Engineer: The target is the endolytic transglycosylase MltG from Peribacillus faecalis.

Target sequence: MGYELVEKESTNKEAINQETTPKKEETQTITPSESETYQFQIPTGMGSDDISRLLFENNIIEDADQFEIYLKDHDLAKKIQIGTYQLHKGMTFEEISDTITK

Starting minibinder: NFMSSAEIVMFATQYIAENIALQIRNLLRELKDEGYFDEDELRADIREIAEDNLENARHLAPERQARIRRRVDVFVAEQIPDAIAELRRALYQ

The two are predicted to dock like this:
Amino acid sequence: MGYELVEKESTNKEAINQETTPKKEETQTITPSESETYQFQIPTGMGSDDISRLLFENNIIEDADQFEIYLKDHDLAKKIQIGTYQLHKGMTFEEISDTITK
Amino acid sequence: NFMSSAEIVMFATQYIAENIALQIRNLLRELKDEGYFDEDELRADIREIAEDNLENARHLAPERQARIRRRVDVFVAEQIPDAIAELRRALYQ
């Protein structure tokens, strides 16, 4: 459970830096880089190589091979769970793997 | 409307089996990269994968957990020889 049920429009805030005080009362829960989420799906049949490649292609990580190495070194590839996850740019390999593994 | 007990067991079994298959695929990729494997160790690793995934059913009533386990055990018994054959083809063929 532990969900942030509030979805953020990822594009609205990057427009201009402006404080714009658009925070008006609606709870501005954002640090900009961490509040933008990207829905990442792991369907049946998607191996760790596919996951690493997709994370790289979606600019969540900068090196797919290094993420695969991280998963192997920590024995995490065999703990990856099928599901839908919220990820963002700037997550560390540890944060990503904690999200997608049991 | 509510899901039937049979639907709950079927859905949970499917989710668990799909995760087991995904995780076996990842394990086999790593073993192919290593260039060798031990059959008894592979069997133990696959059984560990299955046990870990059966924890996804811990919230269900014990009778449902038992039904899911029986179905998963059958699935795992089928997966093990296929995994061994795949590694043998990749490494020793």

Analyst: Every structure and every change in binding discussed here is computed, not measured.

Engineer: Could Y15L cost the binder some of its grip on the target?

Analyst: Yes, the predicted grip loosens sharply. Y15, in the binder's first helix, rests against target I82 and hydrogen-bonds to its backbone. Leucine is shorter and has no hydroxyl, so it probably cannot fill that double role. The variant has no reliable placement on the target, and the starting design remains the current lead.

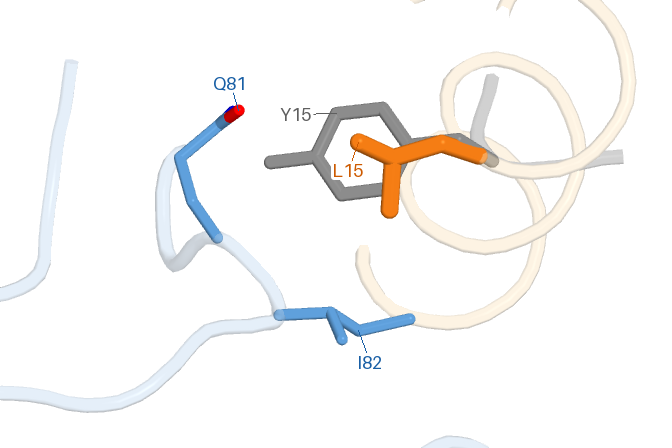
Y15L near target Q81 and I82, with the old side chain gray, the new one orange and the target's residues blue. In every panel, a dashed line is a polar contact in that particular model; the text goes by what most predictions agree on, which may be fewer bonds.

Engineer: Does Q23M give better affinity than the current lead has?

Analyst: No, the predicted affinity is far poorer. Q23, also in the first helix, lies against target K78 and K79 and hydrogen-bonds to the backbone of I80. Methionine has similar reach but no amide. No trustworthy complex emerges, which suggests that the polar tip matters.

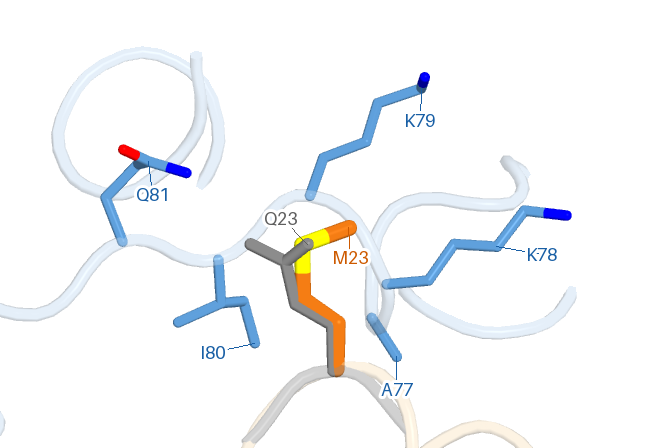
Q23M laid onto the earlier pose, beside target K78, K79 and I80.

Engineer: Which direction does affinity move with R29D?

Analyst: Steeply downward, by prediction. Further along the same helix, binder R29 forms salt bridges with target D49 and E68. Aspartate would put a negative charge in front of those two acids, likely trading attraction for repulsion, and the binding arrangement becomes uncertain.

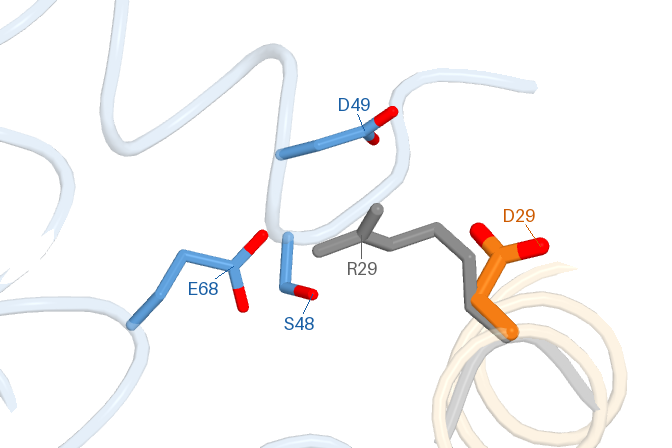
R29D overlaid on the earlier pose, with target S48, D49 and E68.

Engineer: How would you classify L22M: enhancing, neutral or detrimental?

Analyst: Enhancing, in the model. L22, in the first helix, touches target G45, M46 and I80. Methionine gives up G45, keeps the other two and adds Q81 and I82, while binder R25 settles against G45. A longer, flexible side chain seems to fit this largely hydrophobic patch better. L22M goes into the current lead.

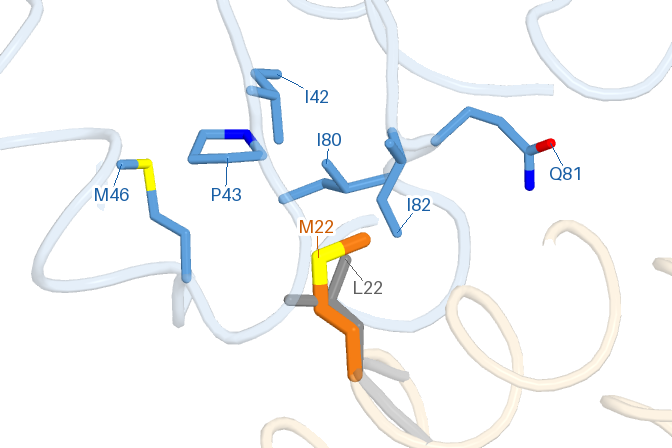
L22M with the old binder laid onto the new pose, among target M46, I80, Q81 and I82.

Engineer: Might N56L weaken the binder's hold?

Analyst: Yes, the computed hold is much weaker. N56 sits in the binder's second helix and hydrogen-bonds to target Q81 and K102. Leucine is close in size but cannot make those bonds, which may explain why the variant finds no convincing position.

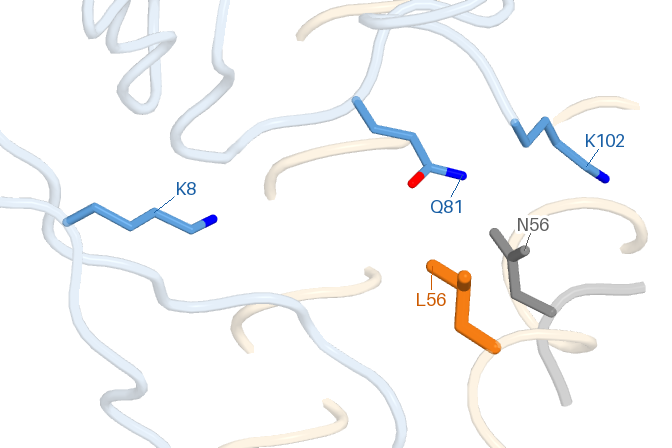
N56L near target Q81 and K102.

Engineer: Does M22I improve on the current lead's affinity?

Analyst: No, it is expected to bind far more weakly, with no dependable pose. Binder M22 reaches target M46, I80, Q81 and I82. Isoleucine is hydrophobic too, but shorter and branched right next to the backbone. Since leucine is tolerated here, shape is the likelier problem. Methionine stays.

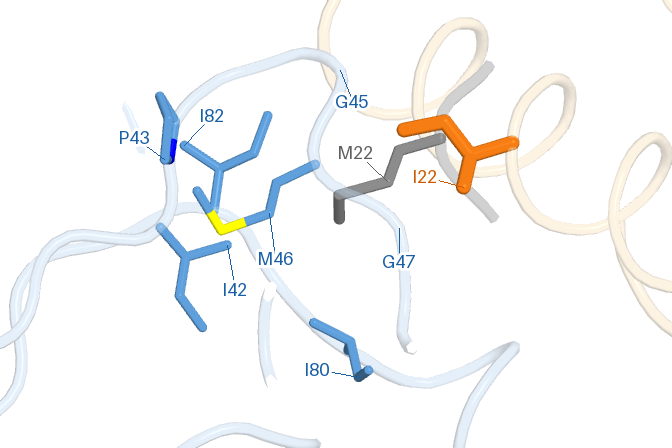
M22I with target M46, I80 and I82 around it.

Engineer: Where does affinity go with R25T/R58Y?

Analyst: Nowhere much; the prediction stays put. R25, in the first helix, touches target G45 and hydrogen-bonds to its backbone. R58, in the second, sits near the like charge of target K102. Neither replacement keeps a steady contact. A lost bond and relieved repulsion might cancel, or both might matter little; the pair cannot tell us which. Neither swap is kept.

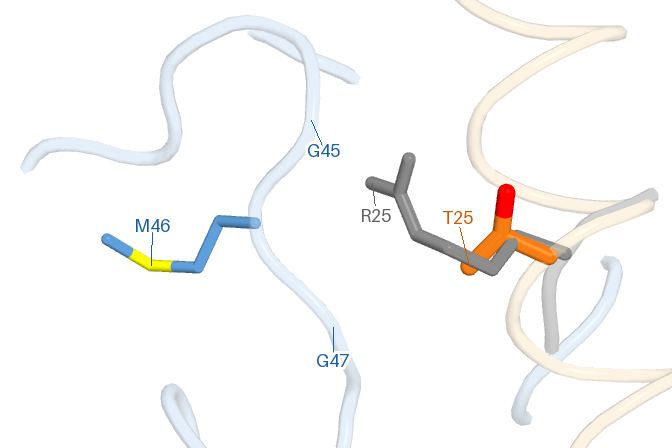
R25T beside target G45, M46 and G47.

Engineer: Is H59T enhancing, neutral or detrimental?

Analyst: Neutral, as computed. Position 59 is in a binder loop, and neither residue engages the target consistently. Elsewhere, binder R25 trades its packing on target G45 for a salt bridge with D50, binder N26 touches target G47, and binder E48 pairs with target K78. These shifts bring no net predicted gain, so the current lead stands.

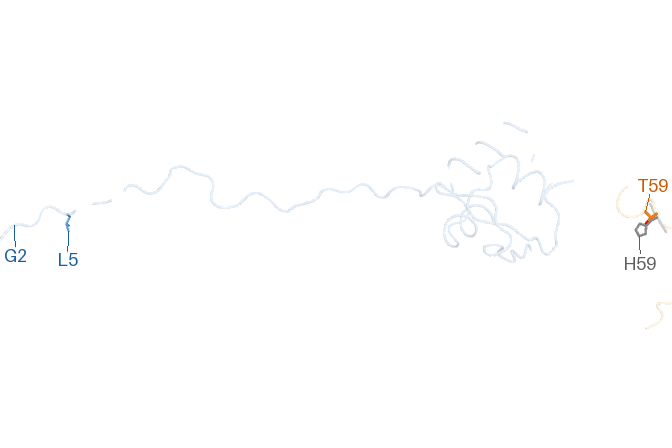
H59T with target G2 and L5.

Engineer: Could E18K loosen the grip?

Analyst: Yes, the modelled grip loosens greatly, and the binder's placement becomes doubtful. E18, in the first helix, leans on target T44. The swap reverses its charge, but there is no salt bridge with the target to break, so the contacts do not explain a loss this large.

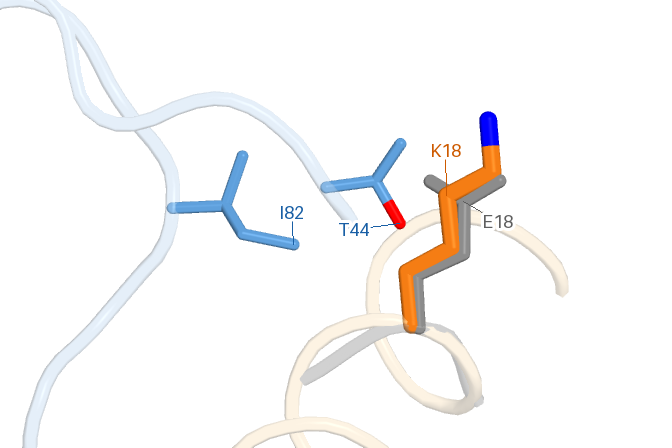
E18K laid onto the earlier pose, near target T44 and I82.

Engineer: Does N26H bind better than the current lead?

Analyst: No, far worse, according to the prediction. From the first helix, N26 nestles against target S48 and A77 and hydrogen-bonds to the backbone of both. Histidine can form hydrogen bonds too, but its bulkier ring probably cannot reproduce the small amide's geometry. No credible docked arrangement results.

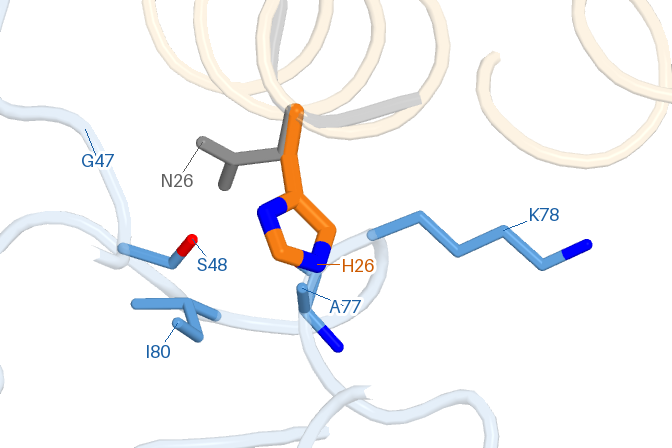
N26H overlaid on the earlier pose, among target G47, S48 and A77.

Engineer: Which way does D33L/E39V move affinity?

Analyst: Upward, in the prediction. D33, in the first helix, loses its salt bridge with target K72, and leucine makes no lasting contact in its place. Position 39, in the second helix, has none before or after. The pose shifts, however: binder R25 exchanges packing on target G45 for G47 and pairs with D50, and binder N26 also meets G47. The benefit may be indirect, and neither swap can be credited alone. Both enter the current lead.

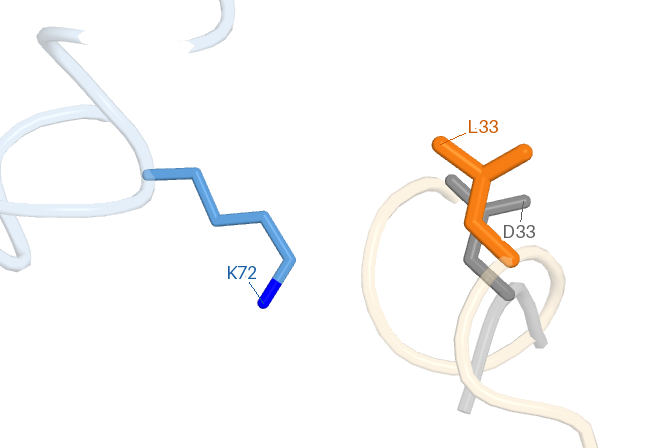
D33L near target K72.

Engineer: How does R47E rate: enhancing, neutral or detrimental?

Analyst: Its predicted effect is neutral. Position 47 of the binder's second helix has no stable contact with the target as either arginine or glutamate, which is presumably why a full charge reversal goes unnoticed. The swap is left out.

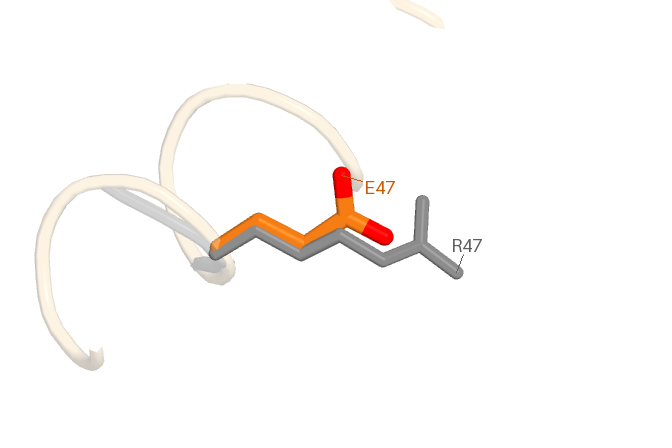
R47E with the old binder laid onto the new pose and no target residue close enough to draw.

Engineer: Could N19I/R29Y cost the binder some grip?

Analyst: Yes, a great deal in the model, which cannot place the variant with confidence. Both swaps are in the first helix. N19 lies against target Q81 and I82 and hydrogen-bonds to the I82 backbone, a bond isoleucine's side chain cannot make. Tyrosine lacks the charge that pairs R29 with target D49 and E68. Either loss, or both, could be responsible.

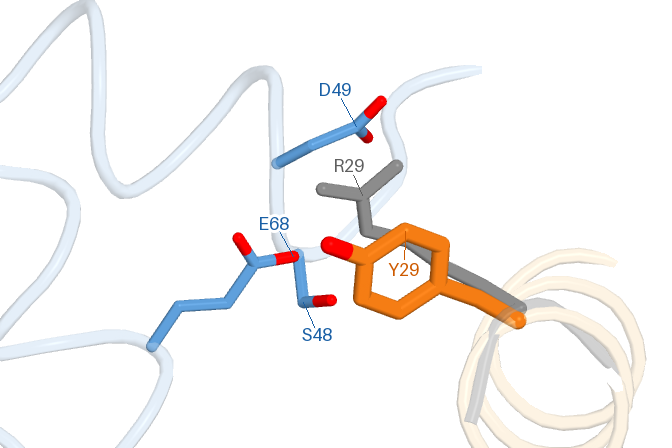
R29Y laid onto the earlier pose, facing target S48, D49 and E68.

Engineer: Does E34K offer better affinity than the current lead?

Analyst: No, the computed affinity is much poorer. E34, in the first helix, forms a salt bridge with target K72, whereas lysine holds no steady contact and probably repels it. Binder D33 has already given up its bridge to K72, which may make this one more important.

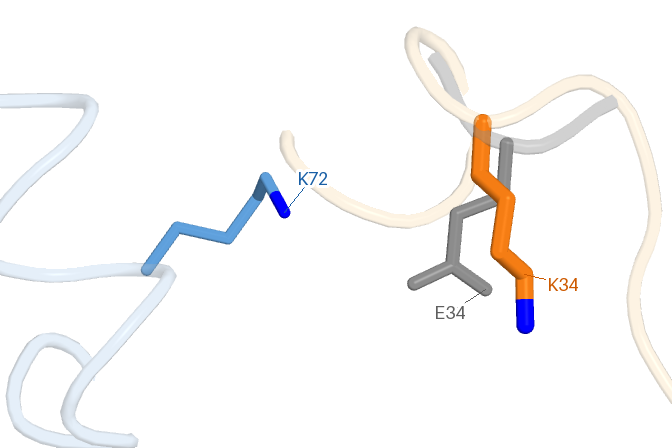
E34K near target K72.

Engineer: In which direction does N53R take affinity?

Analyst: Far downward, as predicted, with no well-defined complex. N53, in the second helix, hydrogen-bonds to target Q81. Arginine is much longer and brings a positive charge toward target K79 and K102, so poor fit and repulsion are both plausible causes.

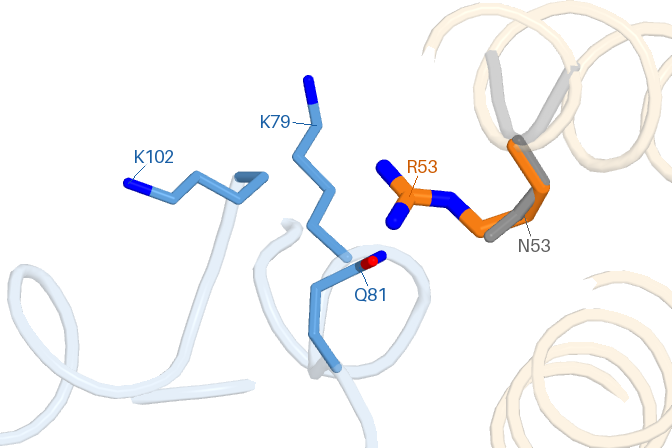
N53R overlaid on the earlier pose, with target K79, Q81 and K102.

Engineer: Would you call Y15I enhancing, neutral or detrimental?

Analyst: Strongly detrimental, in the calculation, and the pose is unreliable. Like leucine, isoleucine lacks both the ring and the hydroxyl with which binder Y15 engages target I82. Hydrophobicity alone appears insufficient, though these swaps do not separate the value of the ring from that of the hydrogen bond.

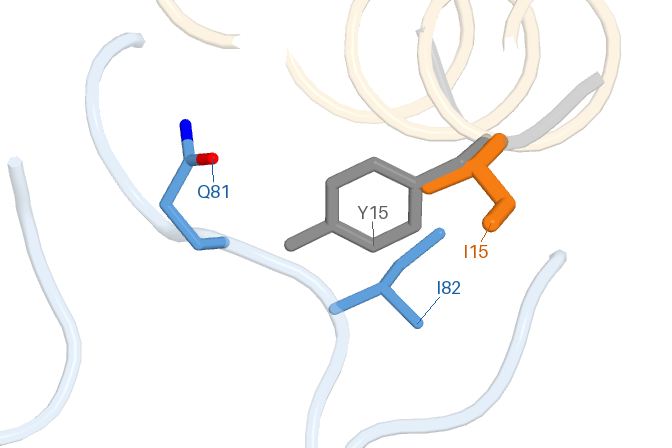
Y15I laid onto the earlier pose, beside target Q81 and I82.

Engineer: Might Q23N reduce the binder's grip?

Analyst: No, the predicted grip tightens. Asparagine keeps the amide that methionine lacks, on a side chain one carbon shorter than glutamine's. It stops touching target K79, still rests on K78, and now hydrogen-bonds to the backbone of K78 as well as I80. As the pose shifts, binder M22 reaches target I42 and binder R25 leaves target G47. The added backbone bond and closer hydrophobic fit probably both help. Q23N joins the current lead.

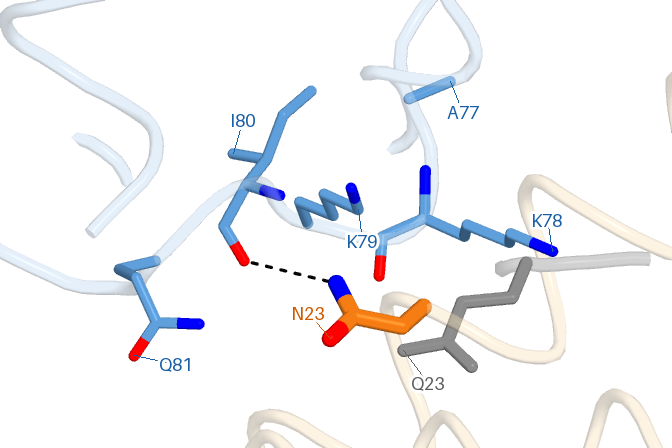
Q23N beside target K78, K79 and I80.

Engineer: Does R29E give better affinity than the current lead has?

Analyst: No, the expected affinity is poorer. Glutamate loses binder R29's salt bridges with target D49 and E68 and finds no regular partner. The pose moves, and binder N26 no longer packs against target S48. The drop is milder than with aspartate, though on a different lead, and both suggest that this acidic patch favors a positive charge. R29 stays.

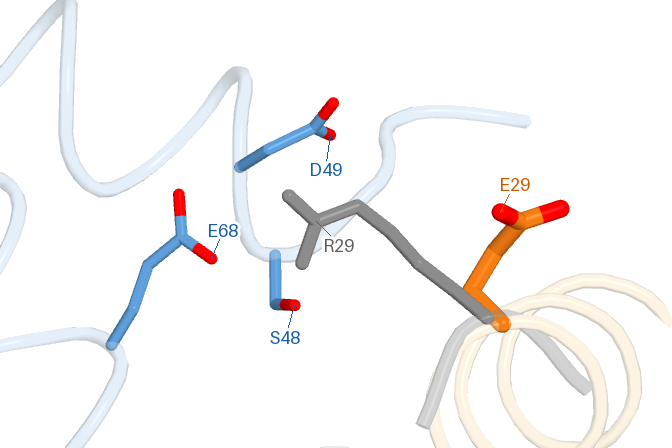
R29E with target S48, D49 and E68.

Engineer: Which design comes out best overall?

Analyst: The one carrying L22M/Q23N/D33L/E39V. It is predicted to bind far better than the starting design, with a confidently modelled interface.

Final sequence: NFMSSAEIVMFATQYIAENIAMNIRNLLRELKLEGYFDVDELRADIREIAEDNLENARHLAPERQARIRRRVDVFVAEQIPDAIAELRRALYQ

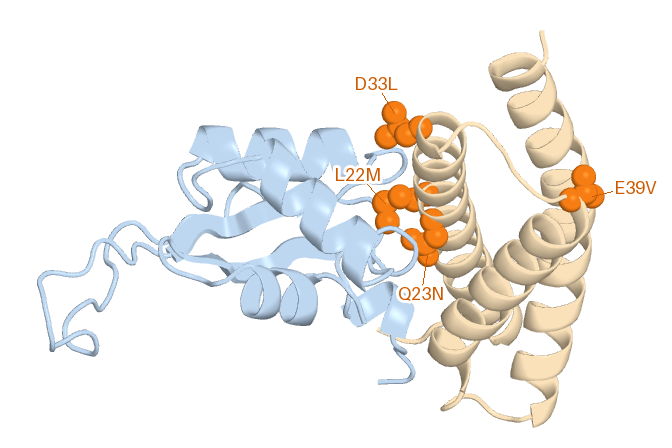
The whole final complex, with the target pale blue, the binder pale orange and the side chains that differ from the start as orange spheres.

Engineer: What does this target want from a binder?

Analyst: The predictions favor a first helix whose polar side chains bond to the backbone of the target's loops. That means tyrosine at binder position 15 for target I82, and asparagines at 23 for target K78 and I80 and at 26 for target S48 and A77. Binder N19 also bonds to target I82, although it is only swapped as part of a pair. Among these polar residues, methionine is preferred at 22, against target I42, M46, I80, Q81 and I82.

Complementary charges are favored further along, with binder R29 facing target D49 and E68, and binder E34 facing target K72. Binder E18 is worth keeping, for reasons that remain unclear. In the second helix, the small amides of N53 and N56 suit target Q81. Binder positions 47 and 59 tolerate the swaps tried, as do 25 and 58 together.

The predictions argue against hydrophobic replacements at 15, 23 and 56, isoleucine at 22, bulkier residues at 26 and 53, and charge reversals at 18, 29 and 34.